# A nanobody against a helical face of methylglyoxal synthase

A tyrosine, offering both a flat ring and a hydroxyl group, stands out on one helical face of methylglyoxal synthase, the target of this nanobody. Every structure and every statement about binding here comes from computational prediction, not from measurement.

Target sequence: MKIALIAHDKKKDDMVSFAYAYKPIFEQHELFATGTTGLRVMEATGLAVTRYQSGPLGGDQEIGAMIAKNALDMVIFFRDPLTAQPHEPDVNALLRLCDVYAIPLATNMASAEMLMHALNRGDLDYRKFRK

Starting nanobody: EVQLVESGGGLVQPGGSLRLSCAASGSLSGILLMAWYRQAPGKGRELVAGIYMFGLTEYADSVKGRFTISRDNAKNTLYLQMNSLRPEDTAVYYCAFPKYYPERGKVVDYWGQGTLVTVSS

Computed backbone of the complex, before any changes:
């Protein structure tokens, strides 16, 4: 399965911690991330991650293009709901793409935890037959 | 820093039960996974059970249905209820908590000293 990892600045620590906790599951899948998030995950966990540019440099648009091509099976996007974001329209466009293409999306740790256990049970395997 | 102290090990007959405890001191902030591992003589450590931040659990196939992991956040204590014990469950049992240190850019794995469980007639 192909999984995108995206985090706002204040949520990057949470993303790294999450990636480490679920490393045995993540190791079985292809991981994609924006540059800074991807780098921190790789350095702390040793997971293999395909990194795009940072969000402000076009990384969100690169992930969005993968969603529009049905090239992602899951998106984990830890959002900072309490801080105004300079690129809020780009964030909303990414979330809308997940809705349009029915890509499983988690925007917080609790939802991400549920999706990780669903992934490990094979609940996302239906996507192999819809591509 | 986090310090972990396991307790509750001992000698028990096959079919018996034990409850292990792991008392944690220090900050548990940011810890997403708490786990029990075991190591039999001459073997590597293996995962026995894990509990995640929001309460989802995982178990080794060899212990499913017999062991139950739980935690008490108010007491900073992790538990392992072991039922229907078998001789092959004989091992030193360790609790473990990985903690991410953003300022160091790395995860530190904290381990207790272990508690011995012996299952024999």
């Amino acid at each position: 399965m192909k999984i995108a990892l995206i985090a706002h600045d204040k949520k990057k620590d949470d993303m790294v911690s999450f990636a480490y906790a679920y490393k045995p599951i993540f190791e079985q899948h292809e991981l994609f991330a924006t540059g800074t998030t991807g780098l921190r995950v790789m350095e702390a966990t040793g997971l293999a991650v395909t990194r795009y540019q940072s969000g402000p440099l076009g990384g969100d648009q690169e992930i969005g293009a993968m969603i529009a091509k049905n090239a992602l099976d899951m998106v984990i996007f830890f959002r900072d709901p309490l801080t105004a974001q300079p690129h809020e329209p780009d964030v909303n466009a990414l979330l809308r793409l997940c809705d349009v293409y029915a890509i499983p999306l988690a925007t917080n740790m609790a939802s991400a935890e549920m999706l990780m256990h669903a992934l490990n049970r094979g609940d996302l395997d239906y996507r192999k037959f819809r591509k | 820093e986090v310090q972990l102290v396991e307790s509750g090990g001992g000698l028990v007959q096959p079919g018996g039960s034990l409850r292990l405890s792991c008392a944690a001191s220090g900050s548990l902030s940011g810890i997403l996974l708490m786990a029990w591992y075991r190591q039999a003589p001459g073997k590597g450590r293996e995962l026995v059970a894990g509990i995640y931040m929001f309460g989802l659990t995982e178990y080794a196939d060899s212990v499913k249905g017999r062991f139950t992991i739980s935690r008490d956040n108010a007491k900073n204590t992790l538990y392992l209820q072991m039922n229907s014990l078998r001789p092959e469950d004989t091992a030193v049992y360790y609790c473990a908590f990985p903690k991410y240190y953003p300022e160091r850019g790395k995860v530190v794995d904290y381990w207790g000293q272990g508690t011995l469980v012996t299952v024999s007639s």

Residues are numbered sequentially along each chain, not by an antibody scheme. All substitutions are in the nanobody's binding loops, CDR1 to CDR3. Each mutant is made from, and compared with, the best design so far, called the incumbent.

## The central helix and its neighbors

What follows from Leu32 to Val, Tyr52 to Lys and Val107 to Ala?

Result: Predicted affinity decreases sharply, and the model finds no reliable placement. In the incumbent, Leu32 lies against the target's Ser17, Phe18 and Met109; Tyr52 against its Ala21, Tyr22, Glu113 and His117; and Val107 against its Tyr20. Shrinking two side chains and losing a ring probably strips packing from all three loops.

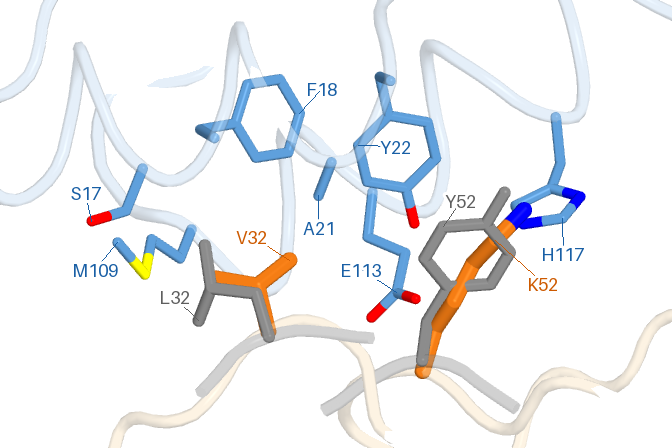
Leu32 to Val and Tyr52 to Lys near target Phe18, Tyr22 and His117, with old side chains gray, new ones orange and target residues blue. The close-ups each come from a single predicted structure, whose polar contacts are dashed; the text follows the consensus of the predictions, so the two can differ.

How does Gly30 to Val with Leu56 to Arg fare?

Result: The mutant is predicted to bind far more weakly, with no dependable pose. Gly30 has no consistent partner, while Leu56 rests on the target's Glu113 and His117. Arginine could in principle pair with that glutamate, but may fit poorly in place of a compact nonpolar group.

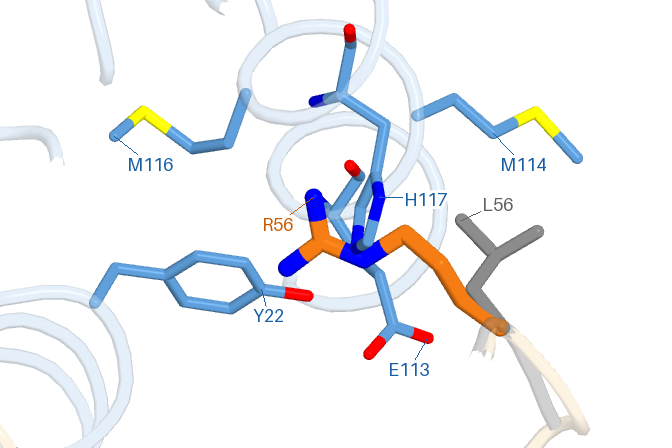
Leu56 to Arg, overlaid on the incumbent's pose, near target Glu113 and His117.

What if Leu56 to Arg comes with Met53 to Ala?

Result: This pair is predicted to impair binding severely, and its placement is uncertain. Met53 only grazes the target's Met109 and Glu113. Suspicion falls on the recurring arginine, although it is never tested alone.

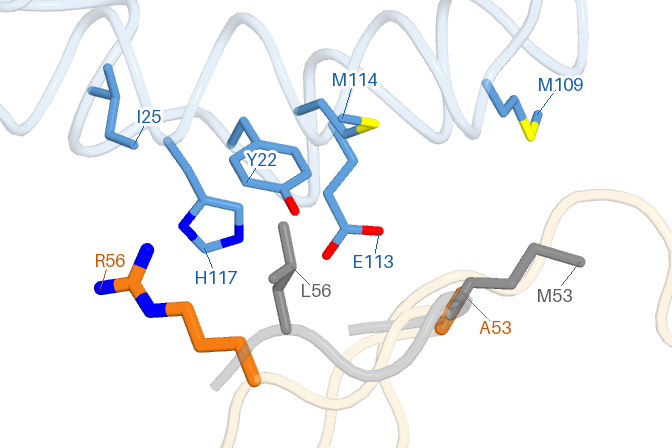
Leu56 to Arg and Met53 to Ala near target Met109, Glu113 and His117.

## The aromatic contacts of CDR2 and CDR3

What do Phe54 to Tyr, Leu56 to Arg and Tyr100 to Ile do together?

Result: Predicted affinity decreases greatly, leaving no trustworthy pose. Phe54 covers the target's Met109, Ala110 and Glu113, and its backbone hydrogen-bonds to Glu113. Tyr100 lies along the target's Asp13, Val16 and Ala44 and hydrogen-bonds to Arg40. An isoleucine side chain cannot make such a bond, which may add to any cost of the arginine.

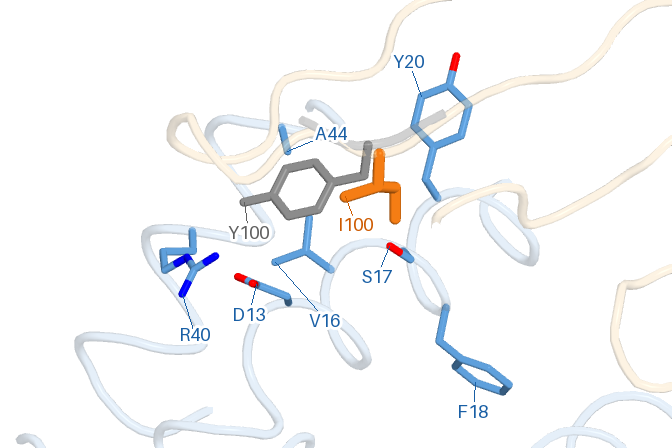
Tyr100 to Ile, overlaid on the incumbent's pose, near target Asp13, Val16 and Arg40.

What comes of Leu33 to Asn, Tyr52 to Phe and Gly55 to Pro?

Result: Much weaker binding is predicted, without a settled pose. Asparagine puts a polar group where Leu33 meets the target's nonpolar Ala21, and position 52 loses its hydroxyl. Gly55 only brushes the target's Glu113, but a rigid proline there could distort CDR2.

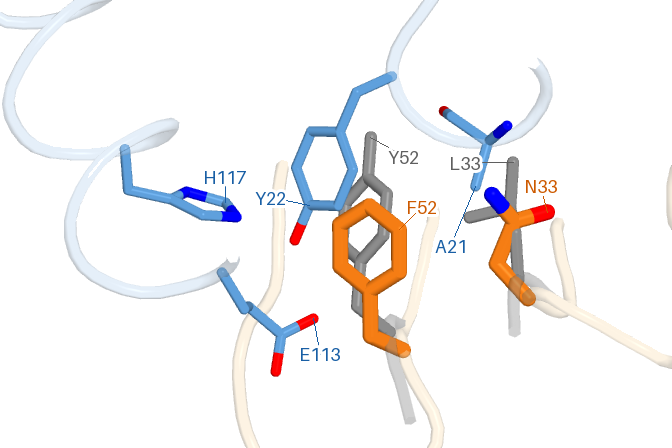
Tyr52 to Phe and Leu33 to Asn, overlaid on the incumbent's pose, near target Ala21 and Tyr22.

How does the nanobody respond to Phe54 to Pro, Leu56 to Ile and Lys106 to Asn?

Result: It is predicted to bind far more weakly and cannot be placed reliably. Proline removes the ring covering the target's Met109 and Ala110 and constrains a backbone that bonds to Glu113. That seems more disruptive than swapping leucine for its isomer or replacing Lys106, which hardly reaches the target's Ala44.

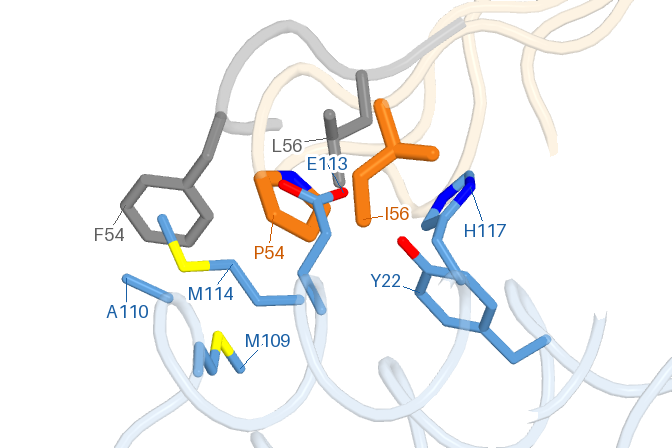
Phe54 to Pro and Leu56 to Ile, overlaid on the incumbent's pose, near target Met109, Glu113 and His117.

What is the effect of Tyr52 to Arg, Leu56 to Asn and Thr57 to Arg?

Result: Predicted affinity decreases steeply, and no credible pose emerges. Tyr52 and Leu56 both pack against the target's His117, which Thr57 just skims. Polar and charged replacements probably cover it poorly, despite the acidic Glu113 nearby.

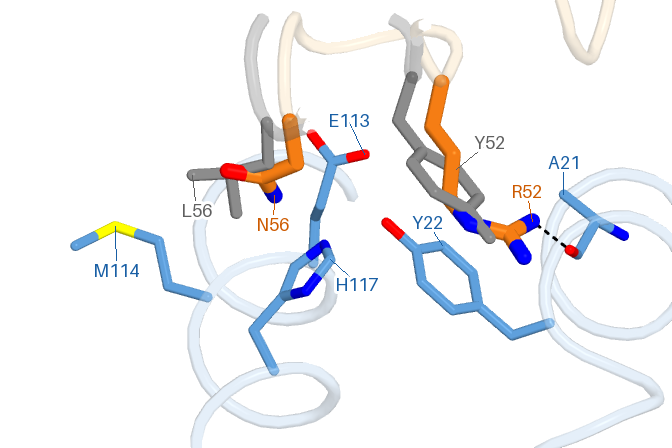
Tyr52 to Arg and Leu56 to Asn near target Tyr22, Glu113 and His117.

## The surfaces around Phe18, Tyr20 and His117

Where do Gly30 to Met, Leu32 to Ile and Leu56 to Lys lead?

Result: The set is predicted to impair binding greatly, with no dependable placement. Position 32, beside the target's Phe18, stays nonpolar and keeps its size. Likelier causes are the charge introduced by the target's His117 or the loss of a flexible glycine in CDR1.

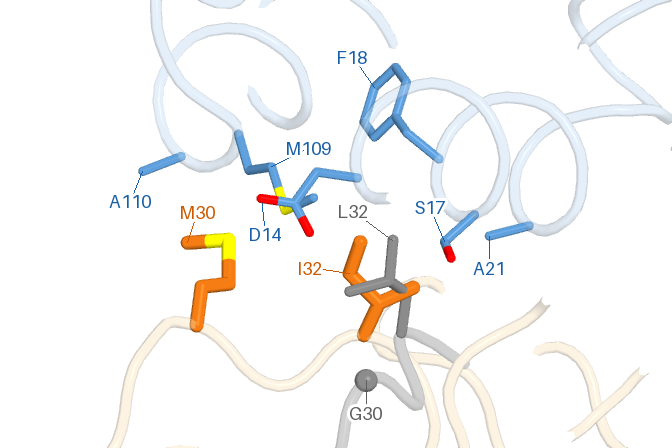
Leu32 to Ile and Gly30 to Met near target Ser17, Phe18 and Met109.

What happens with Leu56 to Ile, Pro98 to Arg and Asp109 to Asn?

Result: Predicted affinity decreases by a wide margin, and the pose is unresolved. Pro98 packs against the target's Tyr20, and the nanobody's Asp109 hydrogen-bonds to it. A long, charged arginine and a neutral amide may together upset this grip on the tyrosine.

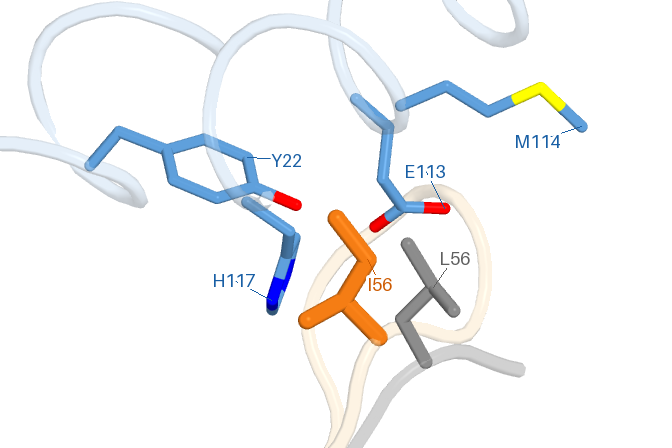
Leu56 to Ile, overlaid on the incumbent's pose, near target Glu113 and His117.

What about Leu32 to Arg, Tyr52 to Phe and Thr57 to Ser?

Result: The mutant is predicted to bind much more weakly and lacks a convincing pose. Arginine brings charge to the spot where leucine meets the target's oily Phe18 and Met109, a plausible mismatch. The subtler substitutions at 52 and 57 cannot be judged separately.

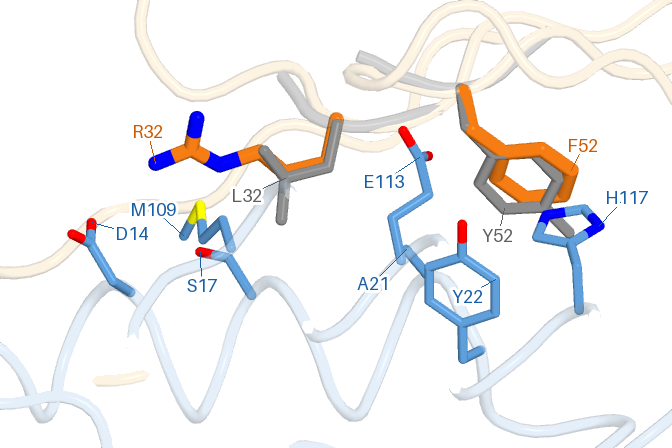
Leu32 to Arg and Tyr52 to Phe, overlaid on the incumbent's pose, near target Ser17, Tyr22 and Met109.

## The loop tips

How do Phe54 to Tyr, Leu56 to Met and Tyr100 to Trp compare with the incumbent?

Result: They are predicted to impair binding heavily, and the model cannot settle on a pose. Each keeps its broad chemical class, so shape may matter. Tryptophan is bulkier and lacks the hydroxyl suited to the target's Arg40, while Tyr54 adds a polar tip near its Met109 and Ala110.

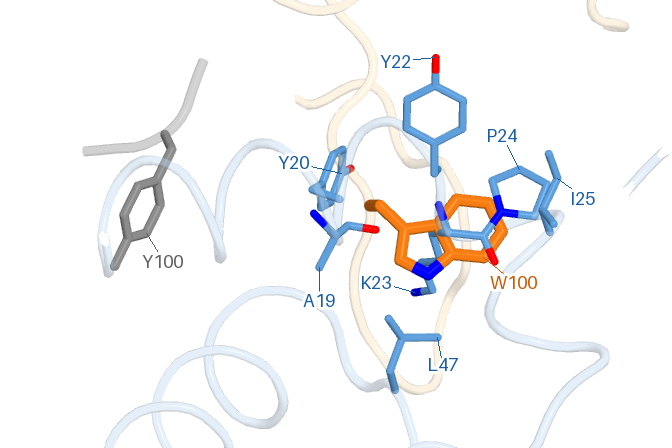
Tyr100 to Trp, overlaid on the incumbent's pose, with target Tyr20, Tyr22 and Lys23.

What does Phe54 to Leu with Tyr100 to Asp produce?

Result: A large decrease in affinity is predicted, with no reliable placement. Both rings are gone. Aspartate might attract the target's Arg40, but it is short, offers little to Val16 and Ala44, and could be repelled by Asp13.

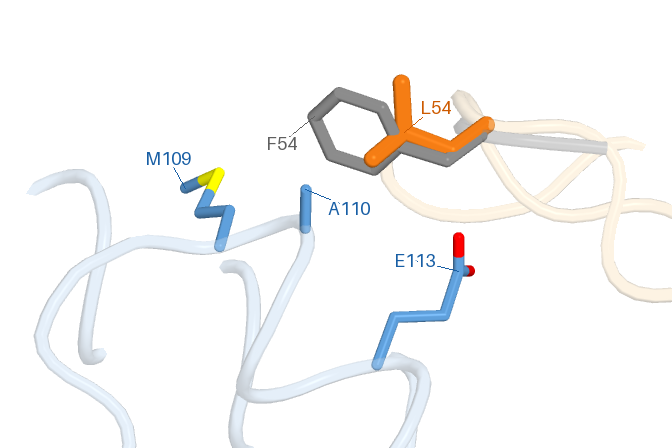
Phe54 to Leu, overlaid on the incumbent's pose, near target Met109, Ala110 and Glu113.

How do Tyr52 to His and Pro102 to Ala turn out?

Result: Binding is predicted to be far weaker, and the pose is uncertain. Histidine offers a smaller, more polar ring to the target's Tyr22 and His117. Alanine may loosen CDR3 where Pro102 leans on the target's Asp13.

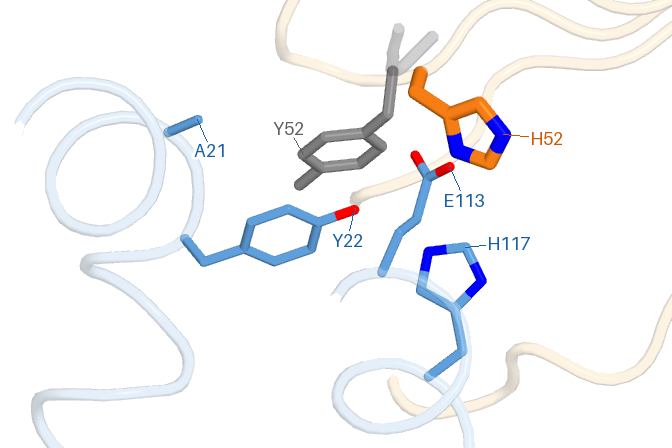
Tyr52 to His near target Ala21, Tyr22, Glu113 and His117.

## Packing across the three loops

What follows from Leu32 to Ile with Leu56 to Ile?

Result: Predicted affinity increases, and this mutant becomes the incumbent. Ile32 retains the target's Ser17, Phe18 and Met109 and adds Ala21, which the nanobody's Tyr52 gives up. Ile56 stays on the target's Glu113 and His117, and Met53 now packs against its Met109.

Branching closer to the backbone may improve the fit while preserving nonpolar bulk, though neither substitution can be credited alone. Both appear in earlier, weaker mutants, whose other substitutions probably account for those losses.

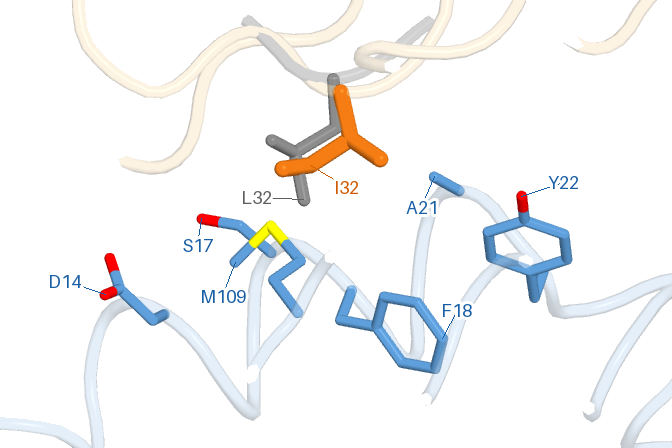
Leu32 to Ile near target Ser17, Phe18, Ala21 and Met109.

What do Ile56 to Leu, Tyr100 to Leu and Val107 to Ile do?

Result: The mutant is predicted to bind far more weakly than the new incumbent. Tyr100 reaches the target's Asp13, Val16, Ser17 and Ala44 and bonds to Arg40, whereas Leu100 keeps only Asp13. Met53 also loses the target's Met109. Leu56 keeps its position's partners and adds a backbone hydrogen bond to Glu113, and Ile107 stays on Tyr20, so the missing tyrosine is the likeliest cause.

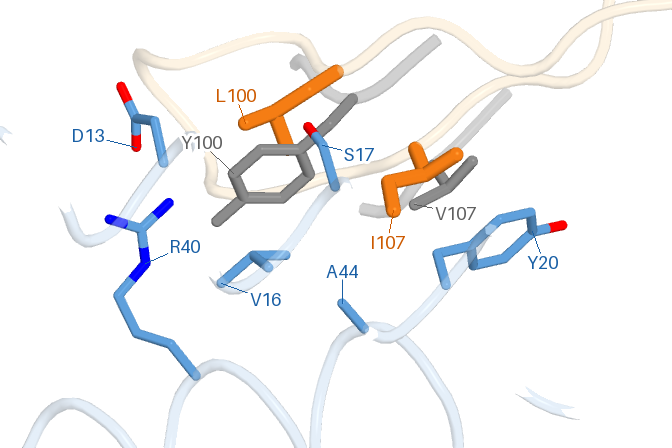
Tyr100 to Leu and Val107 to Ile near target Asp13, Tyr20 and Arg40.

How does Tyr52 to Phe with Pro98 to Met fare?

Result: Predicted affinity decreases drastically, and no trustworthy pose remains. Flexible methionine replaces the rigid proline against the target's Tyr20, perhaps unsettling CDR3. Tyr52 packs on the target's Tyr22, Glu113 and His117 without an identified hydrogen bond, so its contacts do not explain why the hydroxyl would matter.

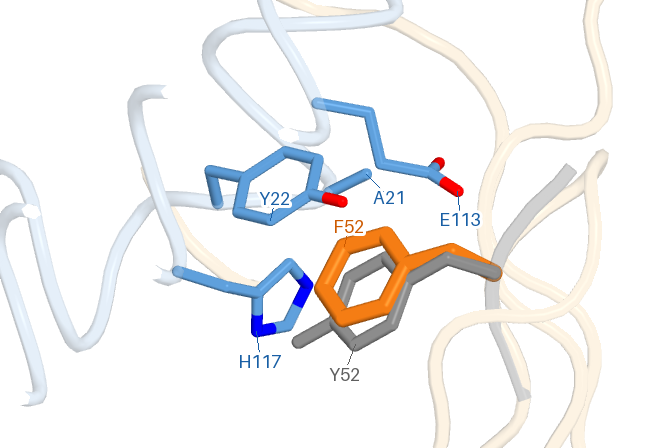
Tyr52 to Phe, overlaid on the incumbent's pose, near target Tyr22, Glu113 and His117.

What comes of Leu33 to Phe, Val107 to Ile and Asp109 to Glu?

Result: These substitutions are predicted to improve binding, and all are kept. Phe33 stays against the target's Ala21. Ile107 retains the target's Tyr20 and also reaches Ala44, while Glu109 preserves the hydrogen bond to Tyr20 and adds packing against it. Slightly larger side chains of similar chemistry seem to fill spare room, although their individual shares are unknown.

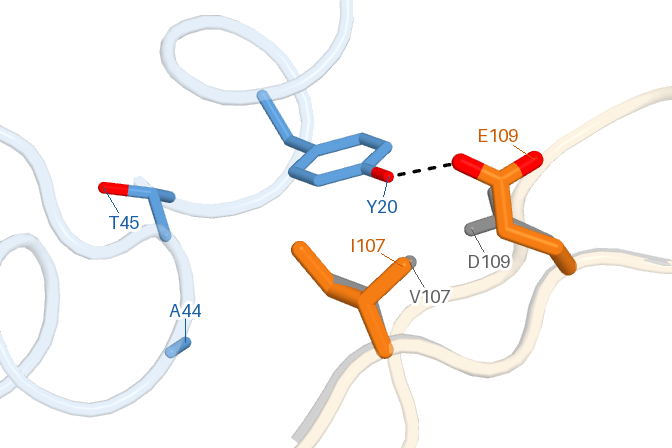
Val107 to Ile and Asp109 to Glu near target Tyr20 and Ala44.

## The whole interface

This last mutant is the best overall, carrying Leu32 to Ile, Leu33 to Phe, Leu56 to Ile, Val107 to Ile and Asp109 to Glu. It is predicted to bind far more tightly than the starting nanobody, with moderate confidence in the modelled interface.

Final nanobody: EVQLVESGGGLVQPGGSLRLSCAASGSLSGIIFMAWYRQAPGKGRELVAGIYMFGITEYADSVKGRFTISRDNAKNTLYLQMNSLRPEDTAVYYCAFPKYYPERGKIVEYWGQGTLVTVSS

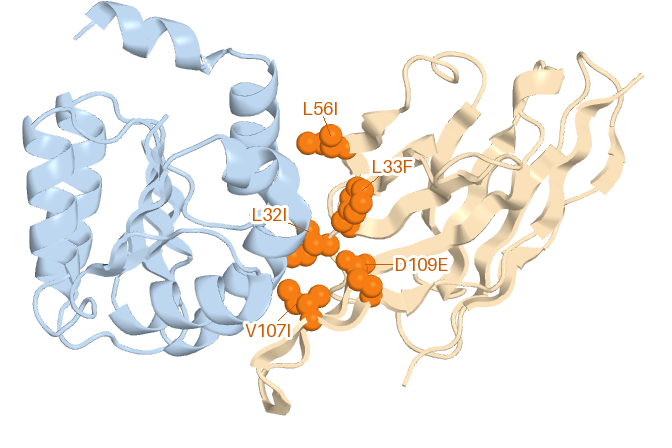
The final complex, with the target pale blue, the nanobody pale orange and side chains that differ from the start as orange spheres.

Around the target's Tyr20, the predictions favor a rigid Pro98, a branched Ile107 and an acidic Glu109 that both bonds and packs. Toward its Asp13, Val16, Arg40 and Ala44, they favor Tyr100, with its ring and hydroxyl, and Pro102 alongside.

The target's Ser17, Phe18, Ala21 and Met109 suit the nonpolar bulk of Ile32, with Phe33 on Ala21. In CDR2, Tyr52 covers the target's Tyr22 and His117, Ile56 adjoins His117, and Met53 and Phe54 pack on Met109 while their backbones bond to Glu113.

The predictions disfavor mutants that put charged or small polar side chains at 32, 33, 52 or 56, add prolines to CDR2, or replace Tyr52, Phe54, Pro98 or Tyr100. Because substitutions always come in groups, these cautions are inferences. Overall, the predictions favor keeping the aromatic contacts and making modest changes of size and shape around them.